Scientist: The starting design is a 78-residue minibinder against the bacterial small ribosomal subunit protein bS16.

The target sequence is: MAVKIRLKRMGSKKAPFYRVVVADSRSPRDGRFIEEIGYYNPVAQPAVVKIDTDKAVQWILNGAAPTDTVRNLLSKEGVMAKVHETKYGK

The starting binder is: SNEYEVDLNEYNLDDPQILKQLAKQAKNFDPDEIERLMNMSDDELVEYVYKSEDKDEKYLLAIIAKAYRKYLEYEAQQ

Backbone model:
Amino acid sequence: MAVKIRLKRMGSKKAPFYRVVVADSRSPRDGRFIEEIGYYNPVAQPAVVKIDTDKAVQWILNGAAPTDTVRNLLSKEGVMAKVHETKYGK
Amino acid sequence: SNEYEVDLNEYNLDDPQILKQLAKQAKNFDPDEIERLMNMSDDELVEYVYKSEDKDEKYLLAIIAKAYRKYLEYEAQQ
């Protein structure tokens, strides 16, 4: 069963923000997700990126595939470096 | 009730604070993709989002790219 980490747009039309969610890759865009692990508000001042990095690392090690967009955010938050350290050690 | 609607005007890009904030987000994403998108027309951006599997994410990239282009034009006039 393929699991992905993707953004889900939330909020009103004039104030959208994004949740970072773990979902089955077969689930519809509007469908249920397994877990919310963060959120992203690009127009807050300052912009808000809040990711539970320990959960993100655990999901990726367990085979979850972040989308390219989420991967870029995770890299900026240090998640991908932590995944690499855990897989290959020291 | 049917298709994903792409509204490139959901954020008010005439508001300098919103414009600047969205343009600054470009640094968080792939610069080659942002450059490609910022050179697209509104019609091309709508198609880019509509054709994608991850429409929410591609909408975000399209809006950031549009804001970045508009912000560069705004800065050139300061």
């Amino acid at each position: 069963m393929a699991v992905k980490i993707r953004l889900k747009r939330m909020g009103s039309k004039k104030a959208p923000f994004y949740r970072v969610v773990v979902a089955d890759s077969r689930s519809p865009r509007d469908g249920r997700f397994i877990e919310e692990i963060g959120y992203y508000n690009p127009v807050a001042q300052p912009a808000v990126v809040k990711i539970d990095t320990d959960k993100a690392v655990q999901w990726i090690l367990n085979g979850a595939a972040p989308t390219d967009t989420v991967r870029n955010l995770l890299s900026k938050e240090g998640v991908m470096a932590k995944v690499h350290e855990t897989k290959y050690g020291k | 009730s049917n298709e994903y609607e792409v509204d490139l005007n959901e954020y008010n890009l005439d508001d300098p604070q919103i414009l600047k904030q969205l343009a600054k987000q470009a640094k968080n994403f792939d610069p080659d993709e942002i450059e490609r998108l910022m050179n697209m027309s509104d019609d091309e951006l709508v198609e880019y989002v509509y054709k994608s599997e991850d429409k929410d994410e591609k909408y975000l990239l399209a809006i950031i790219a549009k804001a970045y282009r508009k912000y560069l034009e705004y800065e050139a006039q300061q």

How does it sit on the target?

Colleague: The structures and outcomes here are all model predictions, untested by experiment. On the binder's fourth helix, D56, E57 and Y59 meet a largely basic patch that includes target R6, R9 and R29, while nearby binder D54 pairs with target K4. Binder Q21, L22 and Q25, on the first helix, lie along the target from Y40 to A44. Binder F29 and L60 also touch target Y40, and the binder's N-terminal loop reaches target R9, K13 and P16. This design is our initial reference.

Scientist: What happens with Y4K and F29E, both in loops?

Colleague: The pair is predicted to weaken binding. In the reference, binder Y4 rests against target R29, and binder F29 against target Y40, T69 and L73. The mutant cannot be placed reliably. A carboxylate probably suits that mostly nonpolar patch poorly, though either substitution could be responsible.

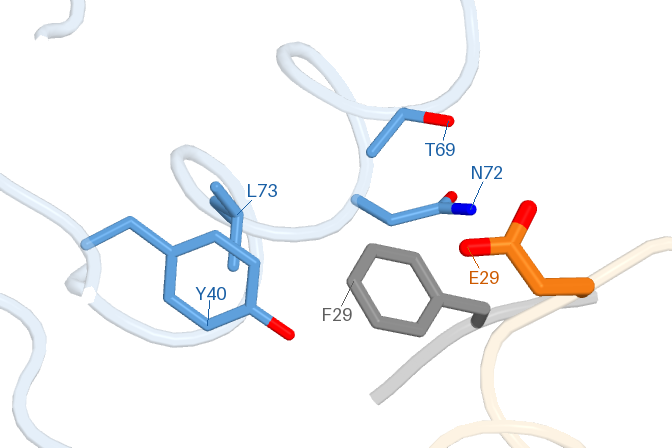
Binder F29E, with the old side chain gray, the new one orange, and target Y40, T69, N72 and L73 blue. In every panel, a dashed line is a polar contact in that particular model; the text counts only contacts that most of the models share.

Scientist: And E10A, in the N-terminal loop?

Colleague: That is expected to help, and it becomes the reference. The glutamate forms a salt bridge with target R9 and touches K13, whereas alanine sits against target P16. Binder Y4 and the backbone of E5 now engage R9, and E5 reaches K13. The small side chain may let its neighbors settle against the target, outweighing the lost salt bridge.

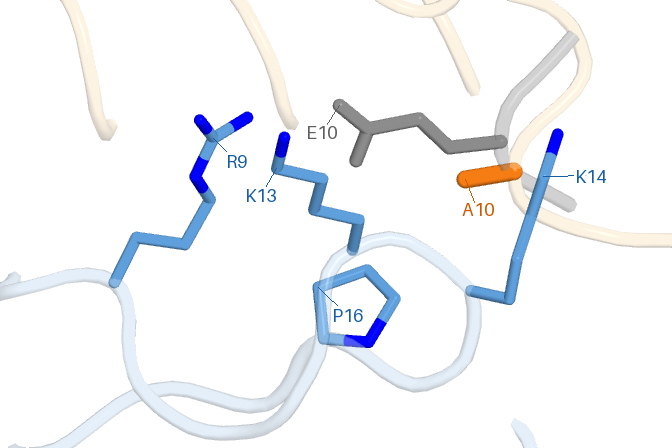
E10A beside target R9, K13, K14 and P16.

Scientist: What about F29V alone?

Colleague: The modelled interaction gets weaker. Valine only grazes target N72, giving up the ring's contacts with Y40, T69 and L73. Binder E57 also loses its hold on target L7, despite new hydrogen bonds to T69. Being hydrophobic seems insufficient here without phenylalanine's reach.

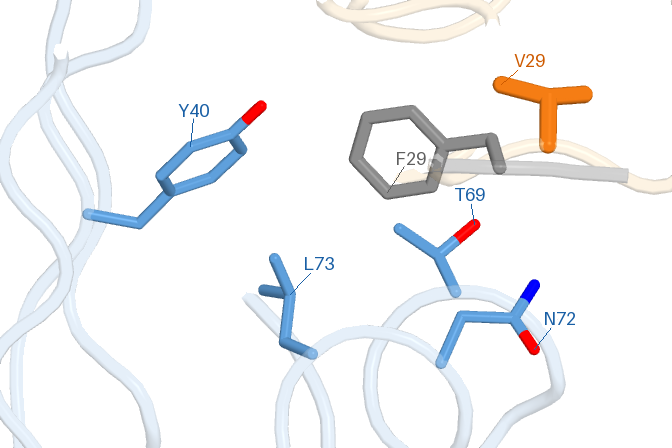
F29V with target Y40, T69, N72 and L73.

Scientist: How does A10E fare with K27E, in the first helix?

Colleague: It is expected to hurt. Binder E10 regains target R9 and K13, but the contacts that binder Y4 and E5 make with them disappear. E27 loses lysine's faint touch on target K76. The reversal fits the earlier reading of position 10, although K27E may contribute.

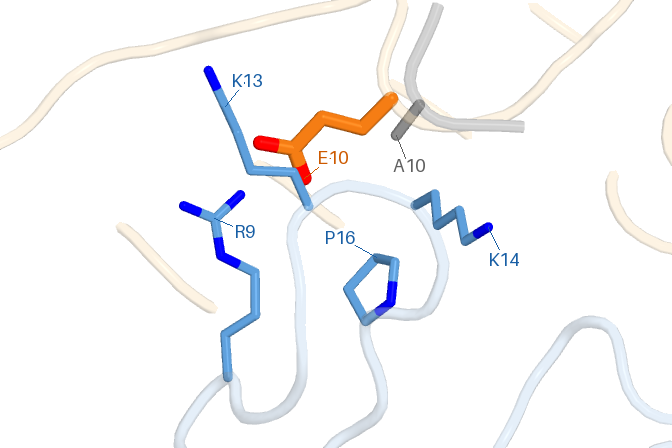
A10E near target R9, K13, K14 and P16.

Scientist: What does E57Y do in the fourth helix?

Colleague: It is predicted to weaken binding greatly. Binder E57 hydrogen-bonds to target T67 and the backbone of L7, and lies against T69. With tyrosine, no dependable arrangement of the complex emerges. A bulky ring probably cannot reproduce the carboxylate's close polar fit.

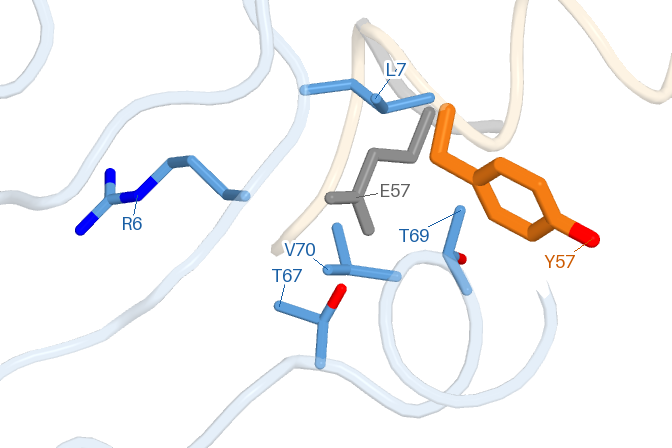
E57Y among target R6, L7, T67, T69 and V70.

Scientist: Suppose Q25W and D56Y come together?

Colleague: The modelled interaction gets far weaker, and the binder's placement becomes uncertain. Binder Q25 normally hydrogen-bonds to target Y40 and touches P42. Binder D56 bonds to the backbone of target R9, amid K8 and R29. Large aromatics may crowd these sites, but their separate effects are unknown.

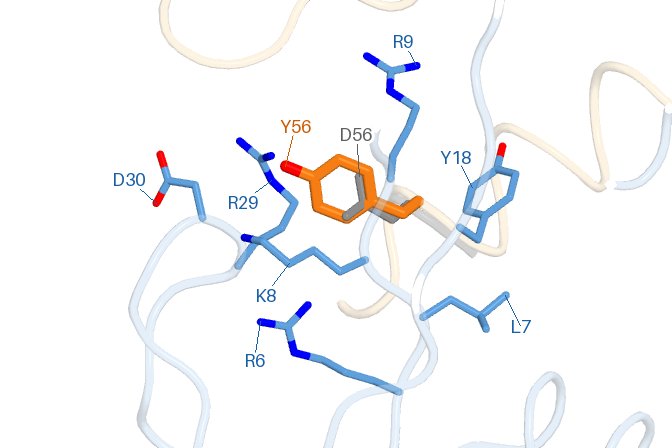
D56Y laid onto the earlier design's pose, with target R6, L7, K8, R9, Y18, R29 and D30.

Scientist: And L22Y, on the first helix?

Colleague: Predicted binding weakens. Tyrosine touches target P42 and V43 just as leucine does, so the local contacts don't explain it. Elsewhere, binder D7 and N9 lose their bonds to target K14, which could mean that the larger ring displaces the N-terminal loop.

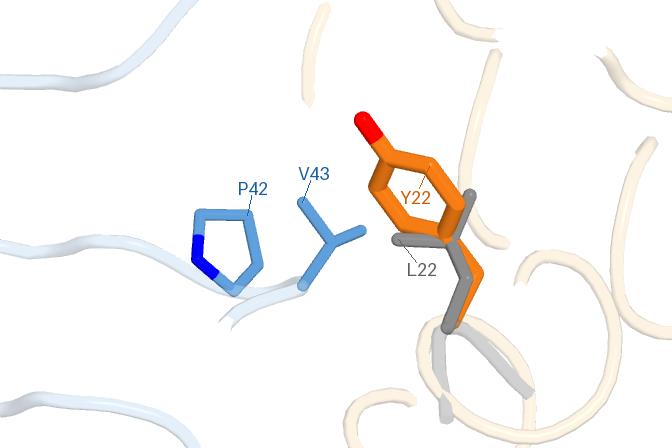
L22Y next to target P42 and V43.

Scientist: What about Y50Q in the third helix, with D54E in the following loop?

Colleague: This mutant is predicted to strengthen binding, so both substitutions join E10A in the reference. Position 50 has no stable target contact either way. E54 keeps the salt bridge to target K4 and also reaches T67, plausibly through its extra methylene. Binder E57 adds a hydrogen bond to target T69, and binder D7 touches target K13. The credit belongs to the pair.

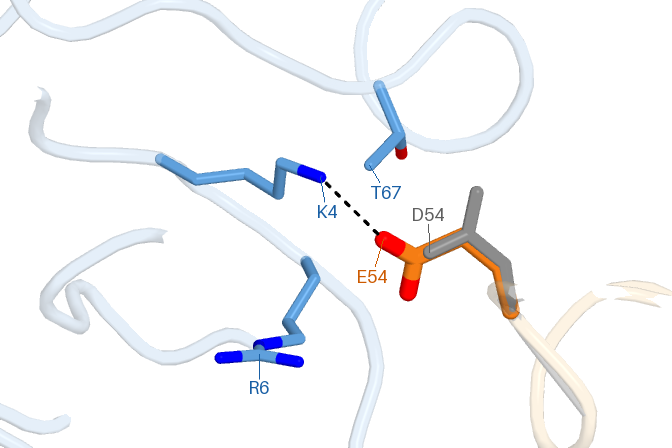
D54E with target K4, R6 and T67.

Scientist: How about E54K with L61Y, in the fourth helix?

Colleague: Together they are expected to hurt badly. Lysine puts a positive charge where binder E54 pairs with target K4, and tyrosine enlarges a leucine that only brushes target T69. Repulsion and crowding are both plausible, but the mutant has no trustworthy pose to examine.

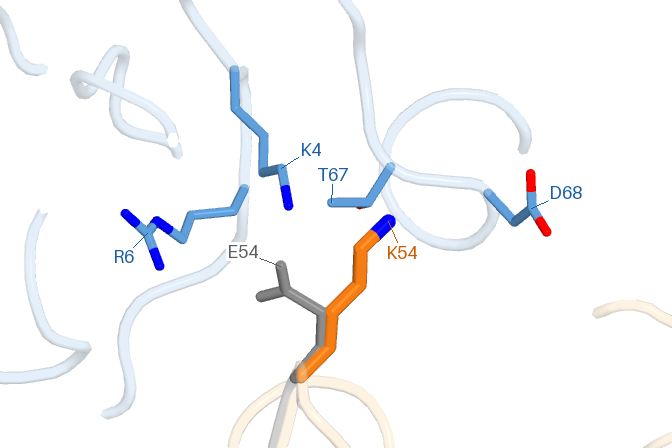
E54K laid onto the earlier design's pose, with target K4, R6, T67 and D68.

Scientist: And E54H with L61F?

Colleague: Again the modelled interaction gets much weaker. Histidine loses the salt bridge and scarcely reaches target T67, while phenylalanine rests on T69. Contacts shift farther away too: binder A10 trades target P16 for A15, and binder D56 stops packing against target R29. A ring at 61 may push the binder out of position, though this pair doesn't isolate it.

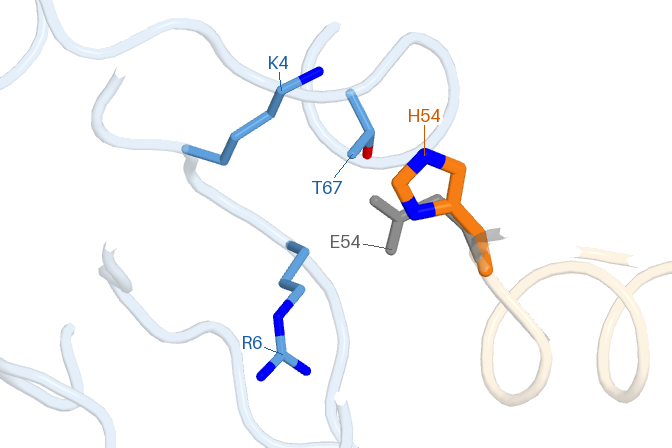
E54H beside target K4, R6 and T67.

Scientist: What comes of Y11F and F29Y, removing one loop hydroxyl and adding another?

Colleague: They are predicted to weaken binding. Binder F11 still touches target P16 and V43 but cannot hydrogen-bond to the P16 backbone. Binder Y29 gains a hydrogen bond to target T69 while leaving Y40 and L73. Either loss could matter, even with such similar side chains.

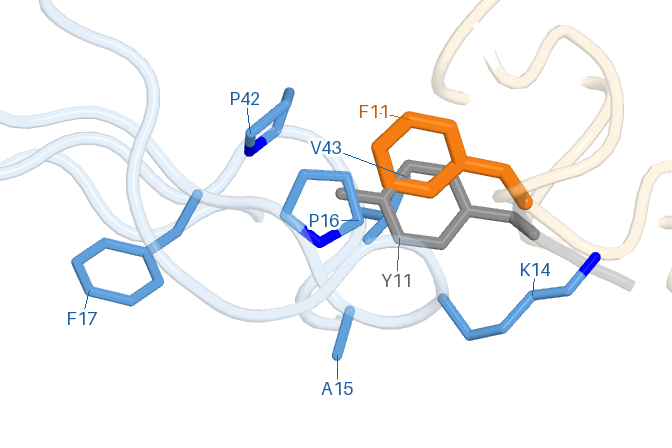
Y11F among target K14, A15, P16, F17, P42 and V43.

Scientist: What about Q21S with E57F?

Colleague: A large loss of binding is predicted, with no clear bound arrangement. Serine shortens a side chain that touches target V43 and bonds to the A44 backbone. Phenylalanine cannot make binder E57's hydrogen bonds to target L7, T67 and T69. Given E57Y, I suspect position 57 most.

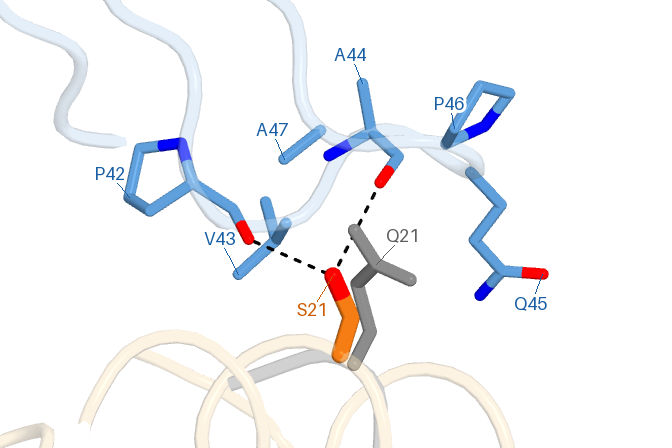
Q21S along the target stretch from P42 to A47.

Scientist: And K55G with D56G, at the start of the fourth helix?

Colleague: These are expected to hurt severely. Binder K55 only skims target R29, but D56 forms a salt bridge with it and contacts K8 and R9. The mutant's position is unresolved. Two glycines remove those side chains and may also loosen the helix that presents binder E57.

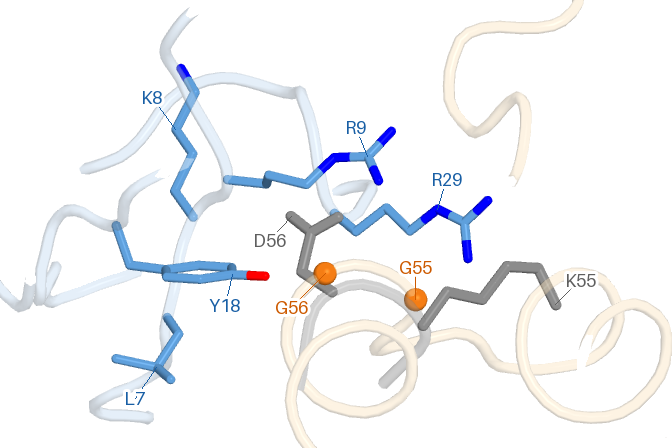
D56G and K55G with target L7, K8, R9, Y18 and R29.

Scientist: How do A10D and Y59D fare?

Colleague: The modelled interaction gets weaker. Both aspartates form salt bridges with target R9, replacing alanine's contact with target P16 and tyrosine's with R9. Meanwhile, binder Y4 and E5 let go of that arginine. As with E10, the added acids appear to displace its other partners.

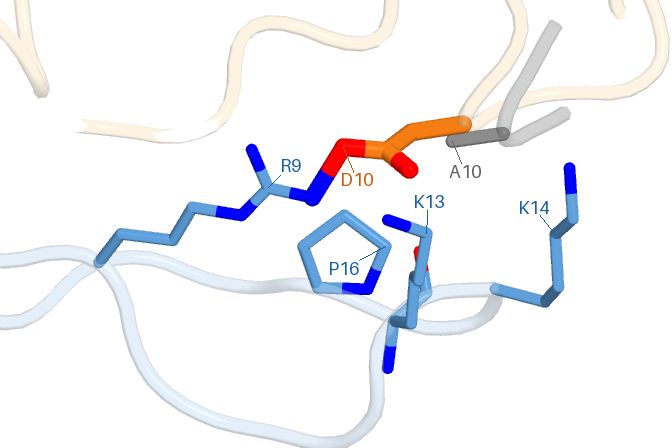
A10D near target R9, K13, K14 and P16.

Scientist: What do Q17E and Q21R do on the first helix?

Colleague: Predicted binding is about unchanged, so the reference stays. Binder position 17 loses its contact with target Q45, while R21 gains one. The arginine still lies against target V43 and hydrogen-bonds to its backbone instead of A44's. The gain and loss may cancel.

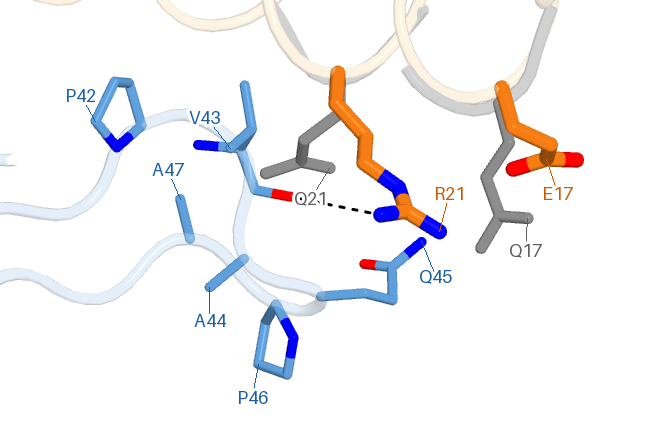
Q21R and Q17E beside target P42 through A47.

Scientist: And Q21R with A67G, in the fourth helix?

Colleague: That combination is expected to help, and both substitutions enter the reference. Binder R21 again engages target V43 and Q45, this time with binder Q17 retained. Position 67 makes no lasting target contact before or after, and binder Y11 replaces L22 against target P42. Arginine's reach may be useful, but an indirect effect of glycine is also possible.

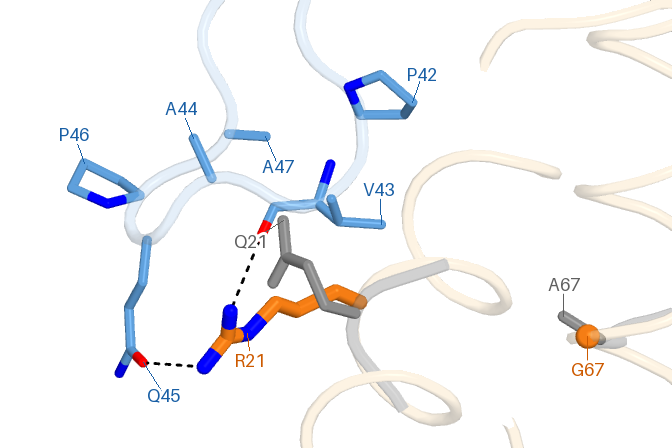
Q21R and A67G, with target P42 through A47.

Scientist: What about E54L alone?

Colleague: The modelled interaction holds roughly steady, and the reference keeps E54. Leucine gives up the salt bridge to target K4 and leans on T67, so that charge pair seems replaceable. This suggests that the earlier losses with K54 and H54 owe more to those particular side chains, or to the accompanying rings at 61, than to the missing acid.

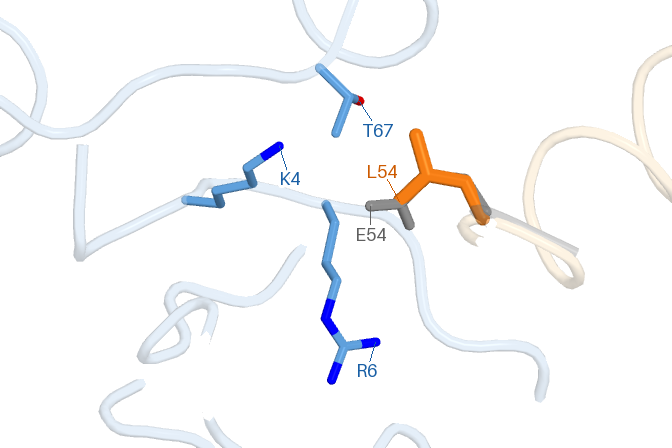
E54L with target K4, R6 and T67.

Scientist: And E3P, near the N-terminus?

Colleague: It is expected to make little difference and isn't carried forward. Neither residue has a persistent target contact, and the loop apparently tolerates proline's restricted backbone.

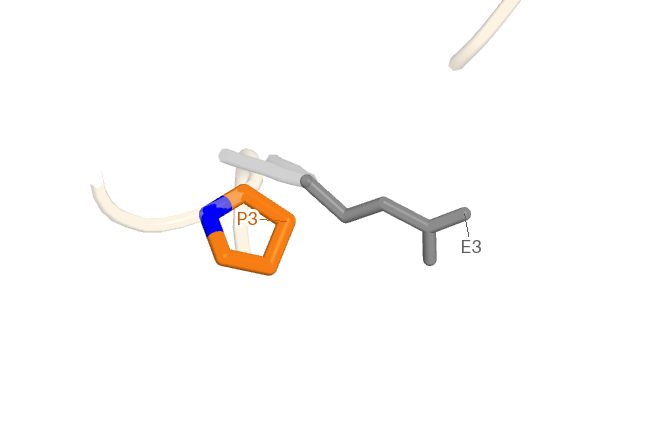
E3P, with no target residue close enough to be drawn.

Scientist: What happens with I18K, in the first helix, and E57K?

Colleague: They are predicted to weaken binding sharply, leaving no reliable pose. Binder I18 loses the nonpolar side chain that meets target V43. At 57, lysine replaces the carboxylate bonded to target L7 and T67 and brings positive charge near R6. Both could be costly, and the result agrees with the other replacements of E57.

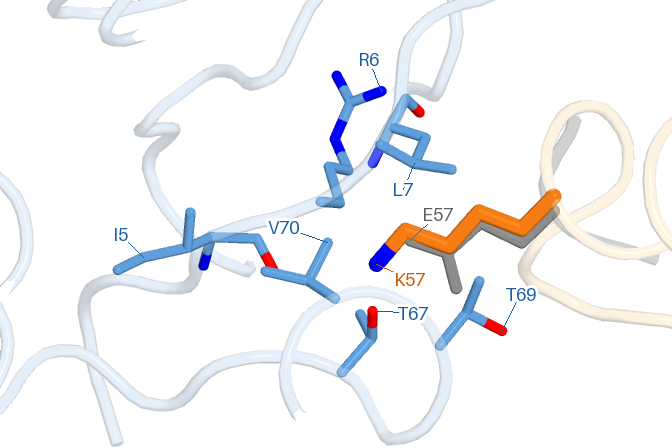
E57K among target I5, R6, L7, T67, T69 and V70.

Scientist: Which design comes out best overall?

Colleague: The one carrying E10A, Q21R, Y50Q, D54E and A67G. Its predicted binding is far stronger than the starting design's, and its interface is modelled with confidence.

Its sequence is: SNEYEVDLNAYNLDDPQILKRLAKQAKNFDPDEIERLMNMSDDELVEYVQKSEEKDEKYLLAIIAKGYRKYLEYEAQQ

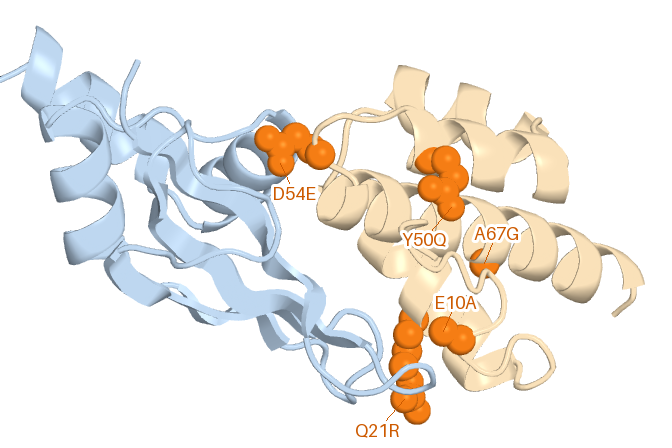
The whole final complex, with the target pale blue, the binder pale orange and side chains that differ from the start as orange spheres.

Scientist: So what does this target want from a binder?

Colleague: The predictions favor glutamate at binder position 57, bonding to target T67 and the L7 backbone, and phenylalanine at 29, spanning target Y40, T69 and L73. They prefer alanine to an acid at 10, apparently leaving target R9 available to binder Y4 and E5, and leucine to tyrosine at 22.

Paired substitutions give less direct support for binder D56 in the basic patch, Y59 against target R9, hydrogen bonds from binder Y11 and Q25, and a nonpolar I18 and long R21 beside target V43. Binder position 54 accepts glutamate or leucine.

The models disfavor aromatics or lysine at 57, and the mutants with rings at 25, 56 or 61 or glycines at 55 and 56. Although this target surface is basic, extra salt bridges don't guarantee stronger predicted binding, so each is best judged alongside the contacts it displaces.